Researcher: The target is a putative nickel-responsive regulator from bacteria: MKKIKNAAADRLVRFSVSLEQKLLNVLDSHVRSMNYPTRSEALRDLIKEIAVDKEWTGGARVAAVATIVYDHHRHAVVDKLLEIQHDAGDVIISSQHVHLDCDNCLEIIAVRGPASKIKDFFRRLKTIKGIKHASLSRATLGSQIP

The starting design is a 63-residue minibinder: MYRVTTYIADPDFFPDDDEFIRYVERRVRRVLRYMPNYKEDYERYFEKDDDGTRTVTVIFERR

Co-folded model of the target and the binder:
């Protein structure tokens, strides 16, 4: 009869840290400003940020959200967007087109895939003549983050 | 492989449902012209919220 793996594999580990007082003050200021309940919660989030960054720099498969604003009546912009999205292929999961006024569209594009492909996709979006705003929110697929 | 695309408009920006639906139809035709290896799924999902906000969801399937 095989033993079932239990929660012991996920249990918390305690360790001690020696820090200069000035560095501890920086951490505690962050804890207060972000309303963390504990230093441990803040440290866990900081370490998770390092892990996500390594996914992006290491060429892993990741997730992201691109956000752009443009005048949807400008056919040259719309046509270039469609060309870039066609070239991106499987990277694109979904999109929302939200009309901010009669002319301007906020487009939100969820993507997943190799980090290099997502970066190239975003670079092409950002450089379209006529784009009023472009940003990329880097995320993770989550499976490697506890 | 599927792509889900949602079009959302405040009631103030389109005078009636039909104008919004025709706008979405034009966008869908343009998408399919640029992505010939995709087709539209069977249904567009039209919704209207209590505040009059209109939503159309379109599903594109890779052949």
């Amino acid at each position: 009869m095989k033993k079932i793996k239990n929660a012991a594999a996920d249990r918390l580990v305690r360790f001690s840290v020696s820090l200069e007082q000035k560095l501890l003050n920086v951490l505690d200021s962050h804890v207060r400003s972000m309303n963390y309940p504990t230093r441990s919660e803040a440290l866990r989030d900081l370490i998770k940020e390092i892990a996500v960054d390594k996914e992006w720099t290491g060429g892993a498969r990741v997730a992201a959200v691109a956000t752009i604003v443009y005048d949807h009546h400008r056919h040259a912009v719309v046509d270039k967007l469609l060309e870039i999205q066609h070239d991106a292929g499987d990277v694109i999961i979904s999109s929302q087109h939200v009309h901010l006024d009669c002319d301007n569209c906020l487009e939100i594009i969820a993507v997943r895939g190799p980090a290099s492909k997502i970066k190239d996709f975003f670079r092409r979006l950002k450089t379209i003549k006529g784009i009023k705003h472009a940003s990329l929110s880097r995320a993770t697929l989550g499976s490697q983050i506890p | 492989m599927y792509r889900v695309t949602t079009y959302i408009a405040d009631p103030d920006f389109f005078p009636d449902d039909d104008e919004f639906i025709r706008y979405v139809e034009r966008r869908v035709r343009r998408v399919l012209r640029y992505m010939p290896n995709y087709k539209e799924d069977y249904e567009r999902y039209f919704e209207k919220d209590d505040d009059g906000t209109r939503t159309v969801t379109v599903i594109f399937e890779r052949r």

How does it sit on the target?

Modeller: Its first strand pairs with a target strand, with binder Val4, Thr6 and Ile8 making backbone hydrogen bonds along target Ile93, Ser95, His97 and His99. Binder Phe13, Phe14 and Tyr23 gather around target His99, while Arg30 and Tyr34 on the binder's first helix meet the target helix bearing Asp79 and Leu82. All structures and outcomes here are computed, and none of these binders has been made or assayed.

Researcher: What happens with the binder mutations Phe13→Tyr + Tyr34→Arg?

Modeller: This mutant ranks lower than the start. Originally, loop residue Phe13 rests against target His99, Leu100 and Asp101, and Tyr34 against target Asp79, Leu82 and Glu83. The mutant cannot be placed reliably, so its contacts are unknown and neither mutation can be singled out.

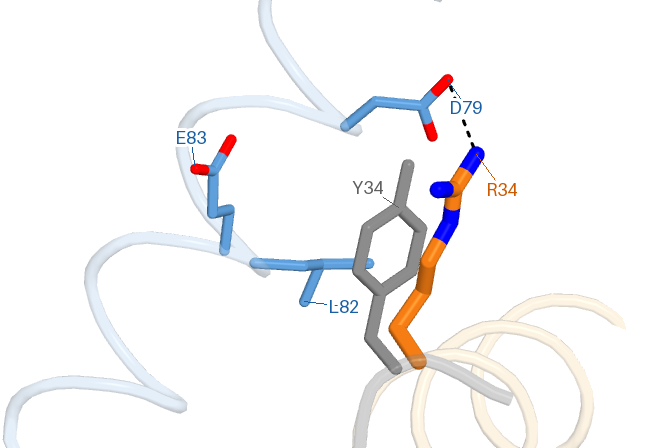
Tyr34→Arg beside target Asp79, Leu82 and Glu83, with the old side chain gray, the new one orange and target residues blue. Here and below, any dashes link polar atoms that lie close in one sampled model; the text counts only contacts that most of the models share.

Researcher: And Thr5→Ser, in the first strand?

Modeller: It ranks higher and becomes the best design so far. Serine keeps threonine's hydrogen bond to target Ser95, and binder Ile8 gains contact with target Gln96. Shedding a methyl group may let the paired strands settle together more comfortably.

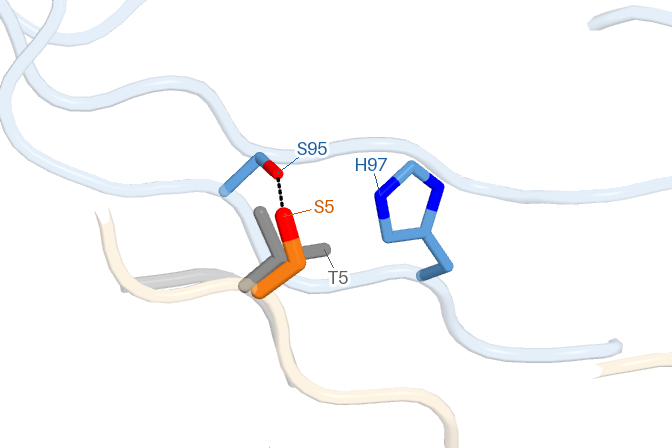
Thr5→Ser near target Ser95 and His97.

Researcher: With Ser5 carried forward, what about Ser5→His + Arg30→His?

Modeller: That pair ranks far lower, and its placement is uncertain. Ser5 bonds to target Ser95, while Arg30 forms a salt bridge with target Asp79 and touches His75 and Leu82. Histidine may be too bulky for the first site, or too short and weakly charged for the second.

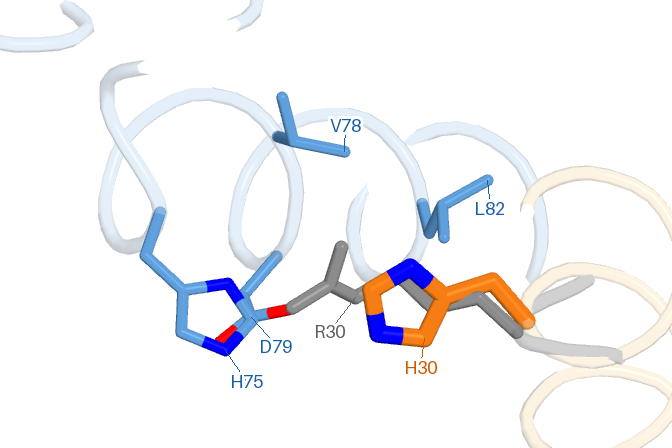
Arg30→His with target His75, Val78, Asp79 and Leu82.

Researcher: How does Arg3→Gly + Phe20→Leu fare?

Modeller: It ranks far lower, with no dependable binding arrangement. Binder Arg3 lies against target Ile92, whereas Phe20, in the binder's helix, only grazes target His99. Glycine removes a side chain and could loosen the strand, though leucine might also disturb the binder's fold.

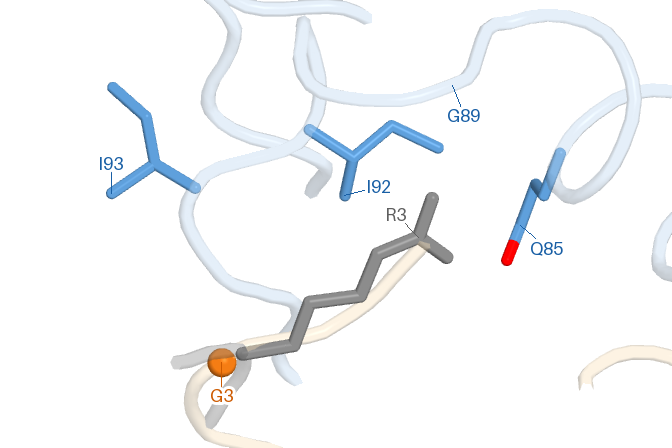
Arg3→Gly near target Gly89, Ile92 and Ile93.

Researcher: What about Thr6→Ile + Tyr34→Arg?

Modeller: This also ranks far lower, and the new contacts cannot be trusted. Binder Thr6 pairs with the target strand and touches Gln96 there; Tyr34 covers part of the target helix. Both mutants carrying Arg34 lose ground, hinting that a positive charge near target Asp79 and Glu83 cannot replace the ring, but neither isolates it.

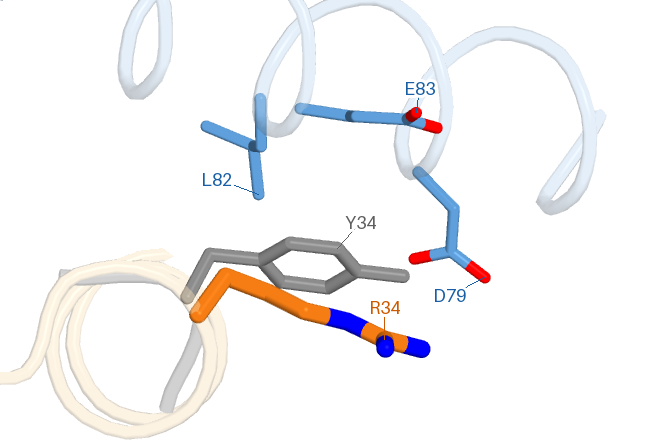
Tyr34→Arg alongside target Asp79, Leu82 and Glu83.

Researcher: And Ser5→Thr + Ile8→Val, both in the first strand?

Modeller: The mutant ranks lower. Thr5 still bonds to target Ser95, and Val8 keeps isoleucine's backbone pairing and its contact with target Gln96 and Val98. The contacts don't explain the drop, although restoring threonine undoes the earlier gain.

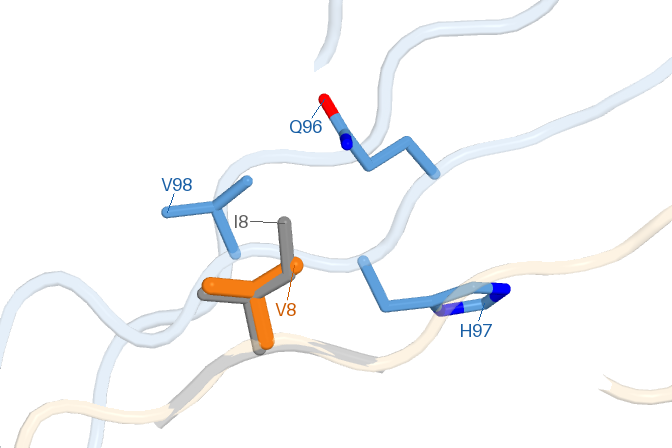
Ile8→Val beside target Gln96, His97 and Val98.

Researcher: What do Tyr2→Trp + Ala9→Tyr do at the ends of that strand?

Modeller: Together they rank lower. Binder position 2 still only brushes target Ile93, and position 9 still leans on target His99. The larger rings find no new partners, and the cause of the loss is unclear.

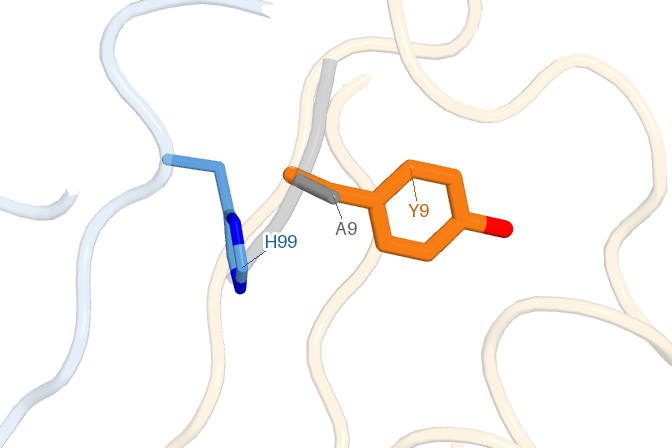
Ala9→Tyr next to target His99.

Researcher: How about Tyr7→Leu alone?

Modeller: It ranks far lower. The tyrosine projects from the binder's first strand onto target His97, and with leucine no convincing complex emerges. A flat aromatic ring probably suits that histidine better than a branched aliphatic chain.

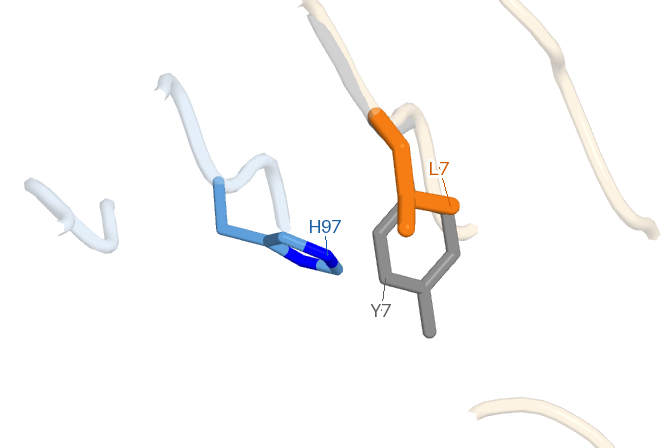
Tyr7→Leu next to target His97.

Researcher: And Tyr7→Phe + Ile8→Glu?

Modeller: That combination ranks lower. Phe7 preserves the contact with target His97. Glu8 keeps the backbone pairing and hydrogen-bonds to target Gln96, while binder Arg27 gains a salt bridge to target Glu107. Putting a charge against the target's nonpolar Val98 may outweigh those gains, though losing the tyrosine hydroxyl could also matter.

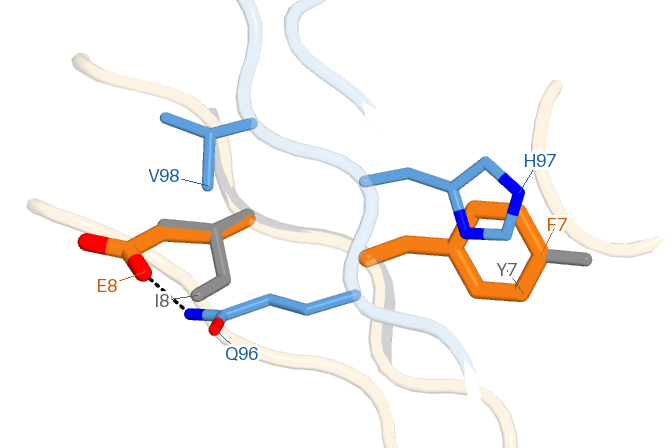
Tyr7→Phe + Ile8→Glu with target Gln96, His97 and Val98.

Researcher: What comes of Met1→Arg + Phe13→His?

Modeller: It ranks about level with the best design so far, so neither mutation is kept. At the binder's tip, Arg1 adds a hydrogen bond to the backbone of target Asp90 but approaches the like charge of target Arg112. His13 trades some of phenylalanine's packing for hydrogen bonds to the target backbone at His99 and Leu100. Gains and costs may cancel.

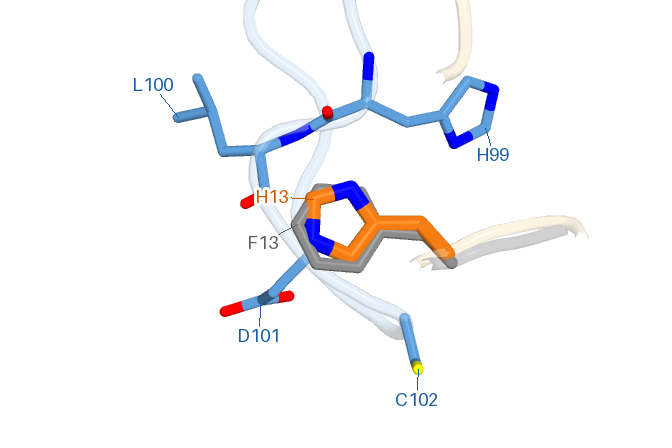
Phe13→His by target His99, Leu100, Asp101 and Cys102.

Researcher: And Val4→Ala + Phe13→Glu?

Modeller: This one ranks lower. Ala4 retains the backbone bond to target Ser95 but loses the one to Ile93. Glu13 bonds to the backbone of target Cys102, yet gives up contact with Leu100 and sits by the acidic Asp101. Weaker strand pairing or charge repulsion could be responsible.

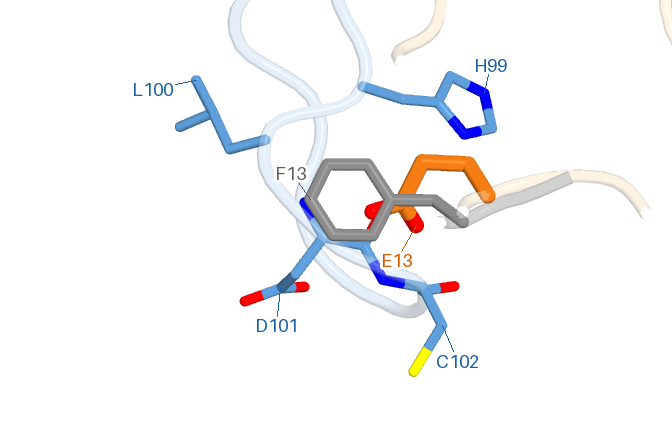
Phe13→Glu by target His99, Leu100, Asp101 and Cys102.

Researcher: Where does Phe14→Ala + Arg30→Tyr land?

Modeller: It ranks far lower, without a reliable position on the target. Alanine removes the binder loop's ring that rests on target His99, and tyrosine cannot reproduce arginine's salt bridge to target Asp79. Either loss might account for the result.

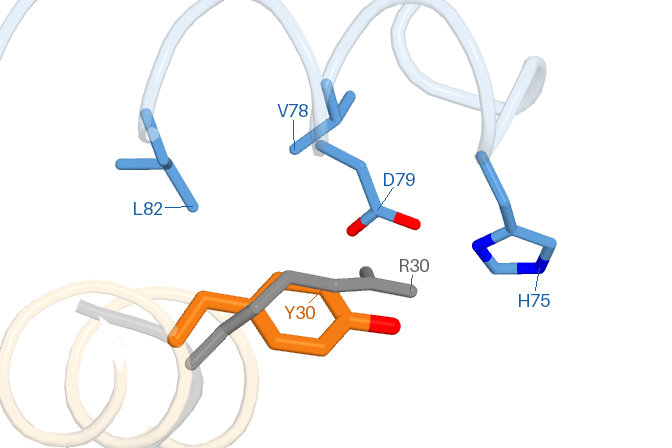
Arg30→Tyr with target His75, Val78, Asp79 and Leu82.

Researcher: What about Arg3→Phe + Arg44→Ile?

Modeller: The pair ranks far higher, and both join Ser5 in the best design so far. Where Arg3 touches only target Ile92, Phe3 spreads along Ile92, Ile93, Ser94 and Ser95. Binder Thr6 also gains a hydrogen bond to target Gln96, Arg27 a salt bridge to target Glu107, and Met35 contact with target Leu82. Position 44, in the binder's second strand, has no lasting target contact before or after. The ring's broader coverage is the likelier cause, but Ile44 could contribute through the fold.

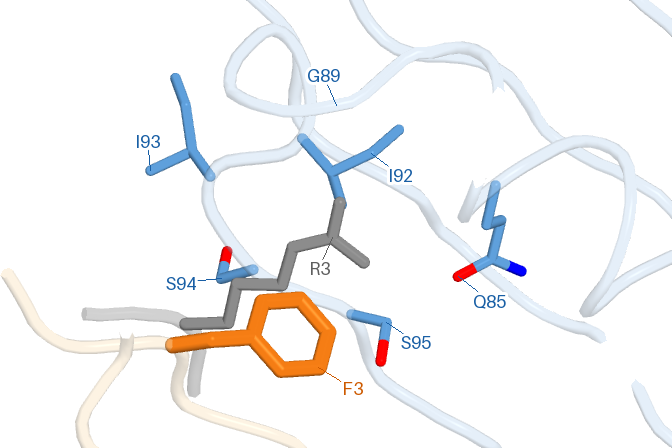
Arg3→Phe along target Ile92, Ile93, Ser94 and Ser95.

Researcher: From that design, how does Arg27→Glu + Tyr34→Val do?

Modeller: It ranks far lower. From the binder's helix, Arg27 bonds to target Tyr70, lies against Val78 and pairs with Glu107; glutamate merely skims Val78. Val34 still reaches target Leu82 and His86 but loses tyrosine's contact with Asp79 and Glu83. The newly gained contacts of binder Thr6 and Met35 disappear too, although Arg30 picks up a hydrogen bond to target His75.

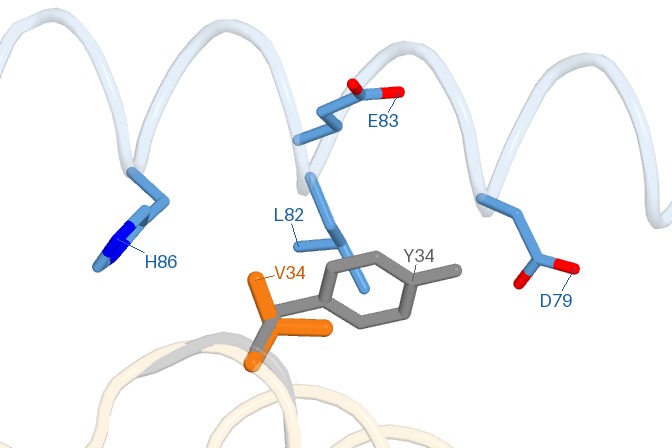
Tyr34→Val near target Asp79, Leu82, Glu83 and His86.

Researcher: And Arg27→Glu by itself?

Modeller: Alone, it ranks lower. The links to target Tyr70 and Glu107 again vanish, as does binder Thr6's bond to target Gln96, while Arg30 bonds to target His75. A negative charge probably fits poorly near Glu107. The milder drop suggests that Tyr34→Val adds a cost of its own in the double mutant.

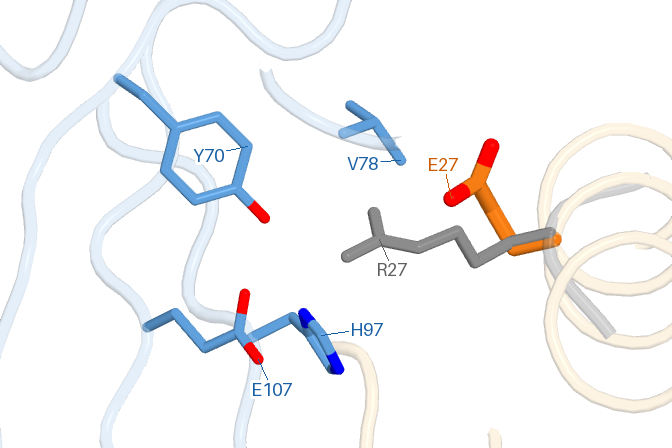
Arg27→Glu among target Tyr70, Val78, His97 and Glu107.

Researcher: What does Val4→Ile do?

Modeller: The ranking is essentially unchanged, and valine stays. Either residue makes the backbone bond to target Ser95, and both are branched side chains that suit a strand, so the extra carbon seems to matter little.

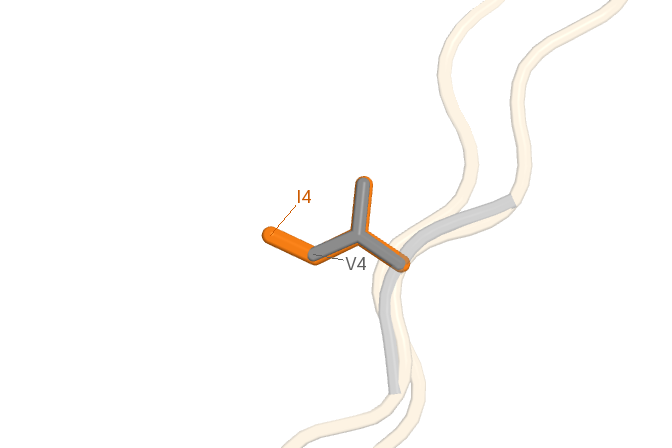
Val4→Ile, with no target residue near enough to draw.

Researcher: And Tyr23→Ser + Pro36→Asn?

Modeller: This mutant ranks far lower. Binder Tyr23 reaches from the helix to target His72 and His99, whereas serine makes no stable contact. In the binder's loop, Pro36 sits against target His86, which asparagine hardly meets. Binder Thr6 loses its bond to target Gln96, and new contacts from Val31 to target Leu82 and Arg62 to target Gly89 apparently don't compensate. Lost packing at either mutated site could explain it.

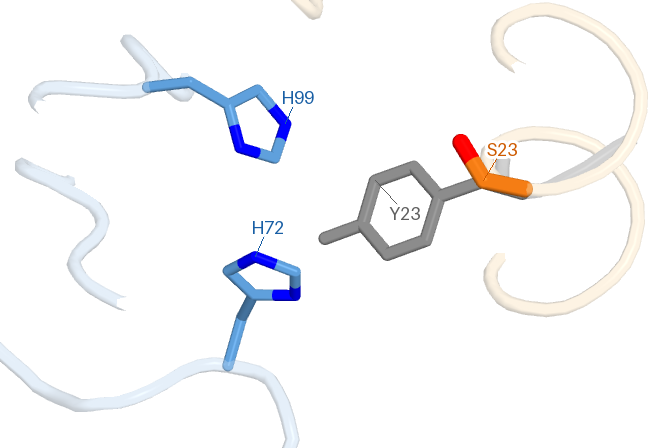
Tyr23→Ser beside target His72 and His99.

Researcher: Which design is best overall?

Modeller: The one carrying Arg3→Phe + Thr5→Ser + Arg44→Ile, which ranks far higher than the start and has a confidently predicted interface: MYFVSTYIADPDFFPDDDEFIRYVERRVRRVLRYMPNYKEDYEIYFEKDDDGTRTVTVIFERR

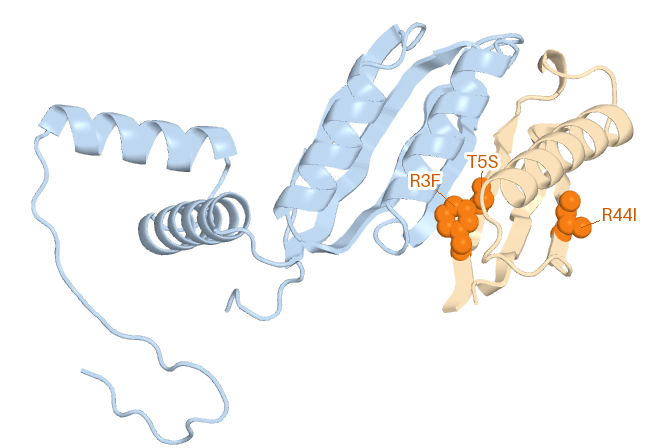
The whole final complex, with the target pale blue, the binder pale orange and side chains that differ from the start as orange spheres.

Researcher: What does this target want from a binder?

Modeller: The predictions favor a strand whose positions 4, 6 and 8 pair with the backbone of target Ser95, His97 and His99. Along it, they favor valine or isoleucine at 4, a small serine at 5, an aromatic ring at 7 and probably isoleucine at 8. Phenylalanine at 3 covers the target strand, though its predicted benefit appears only together with Ile44.

On the binder's helix, they favor arginine at 27 facing target Glu107 and tyrosine at 34 over target Leu82. Paired mutations suggest, less firmly, keeping Arg30 for target Asp79, rings at 13, 14 and 23 around target His99, and Pro36 against target His86. They argue against trading those contacting rings for small or aliphatic side chains, and against glutamate at binder position 27 and possibly at 8 and 13.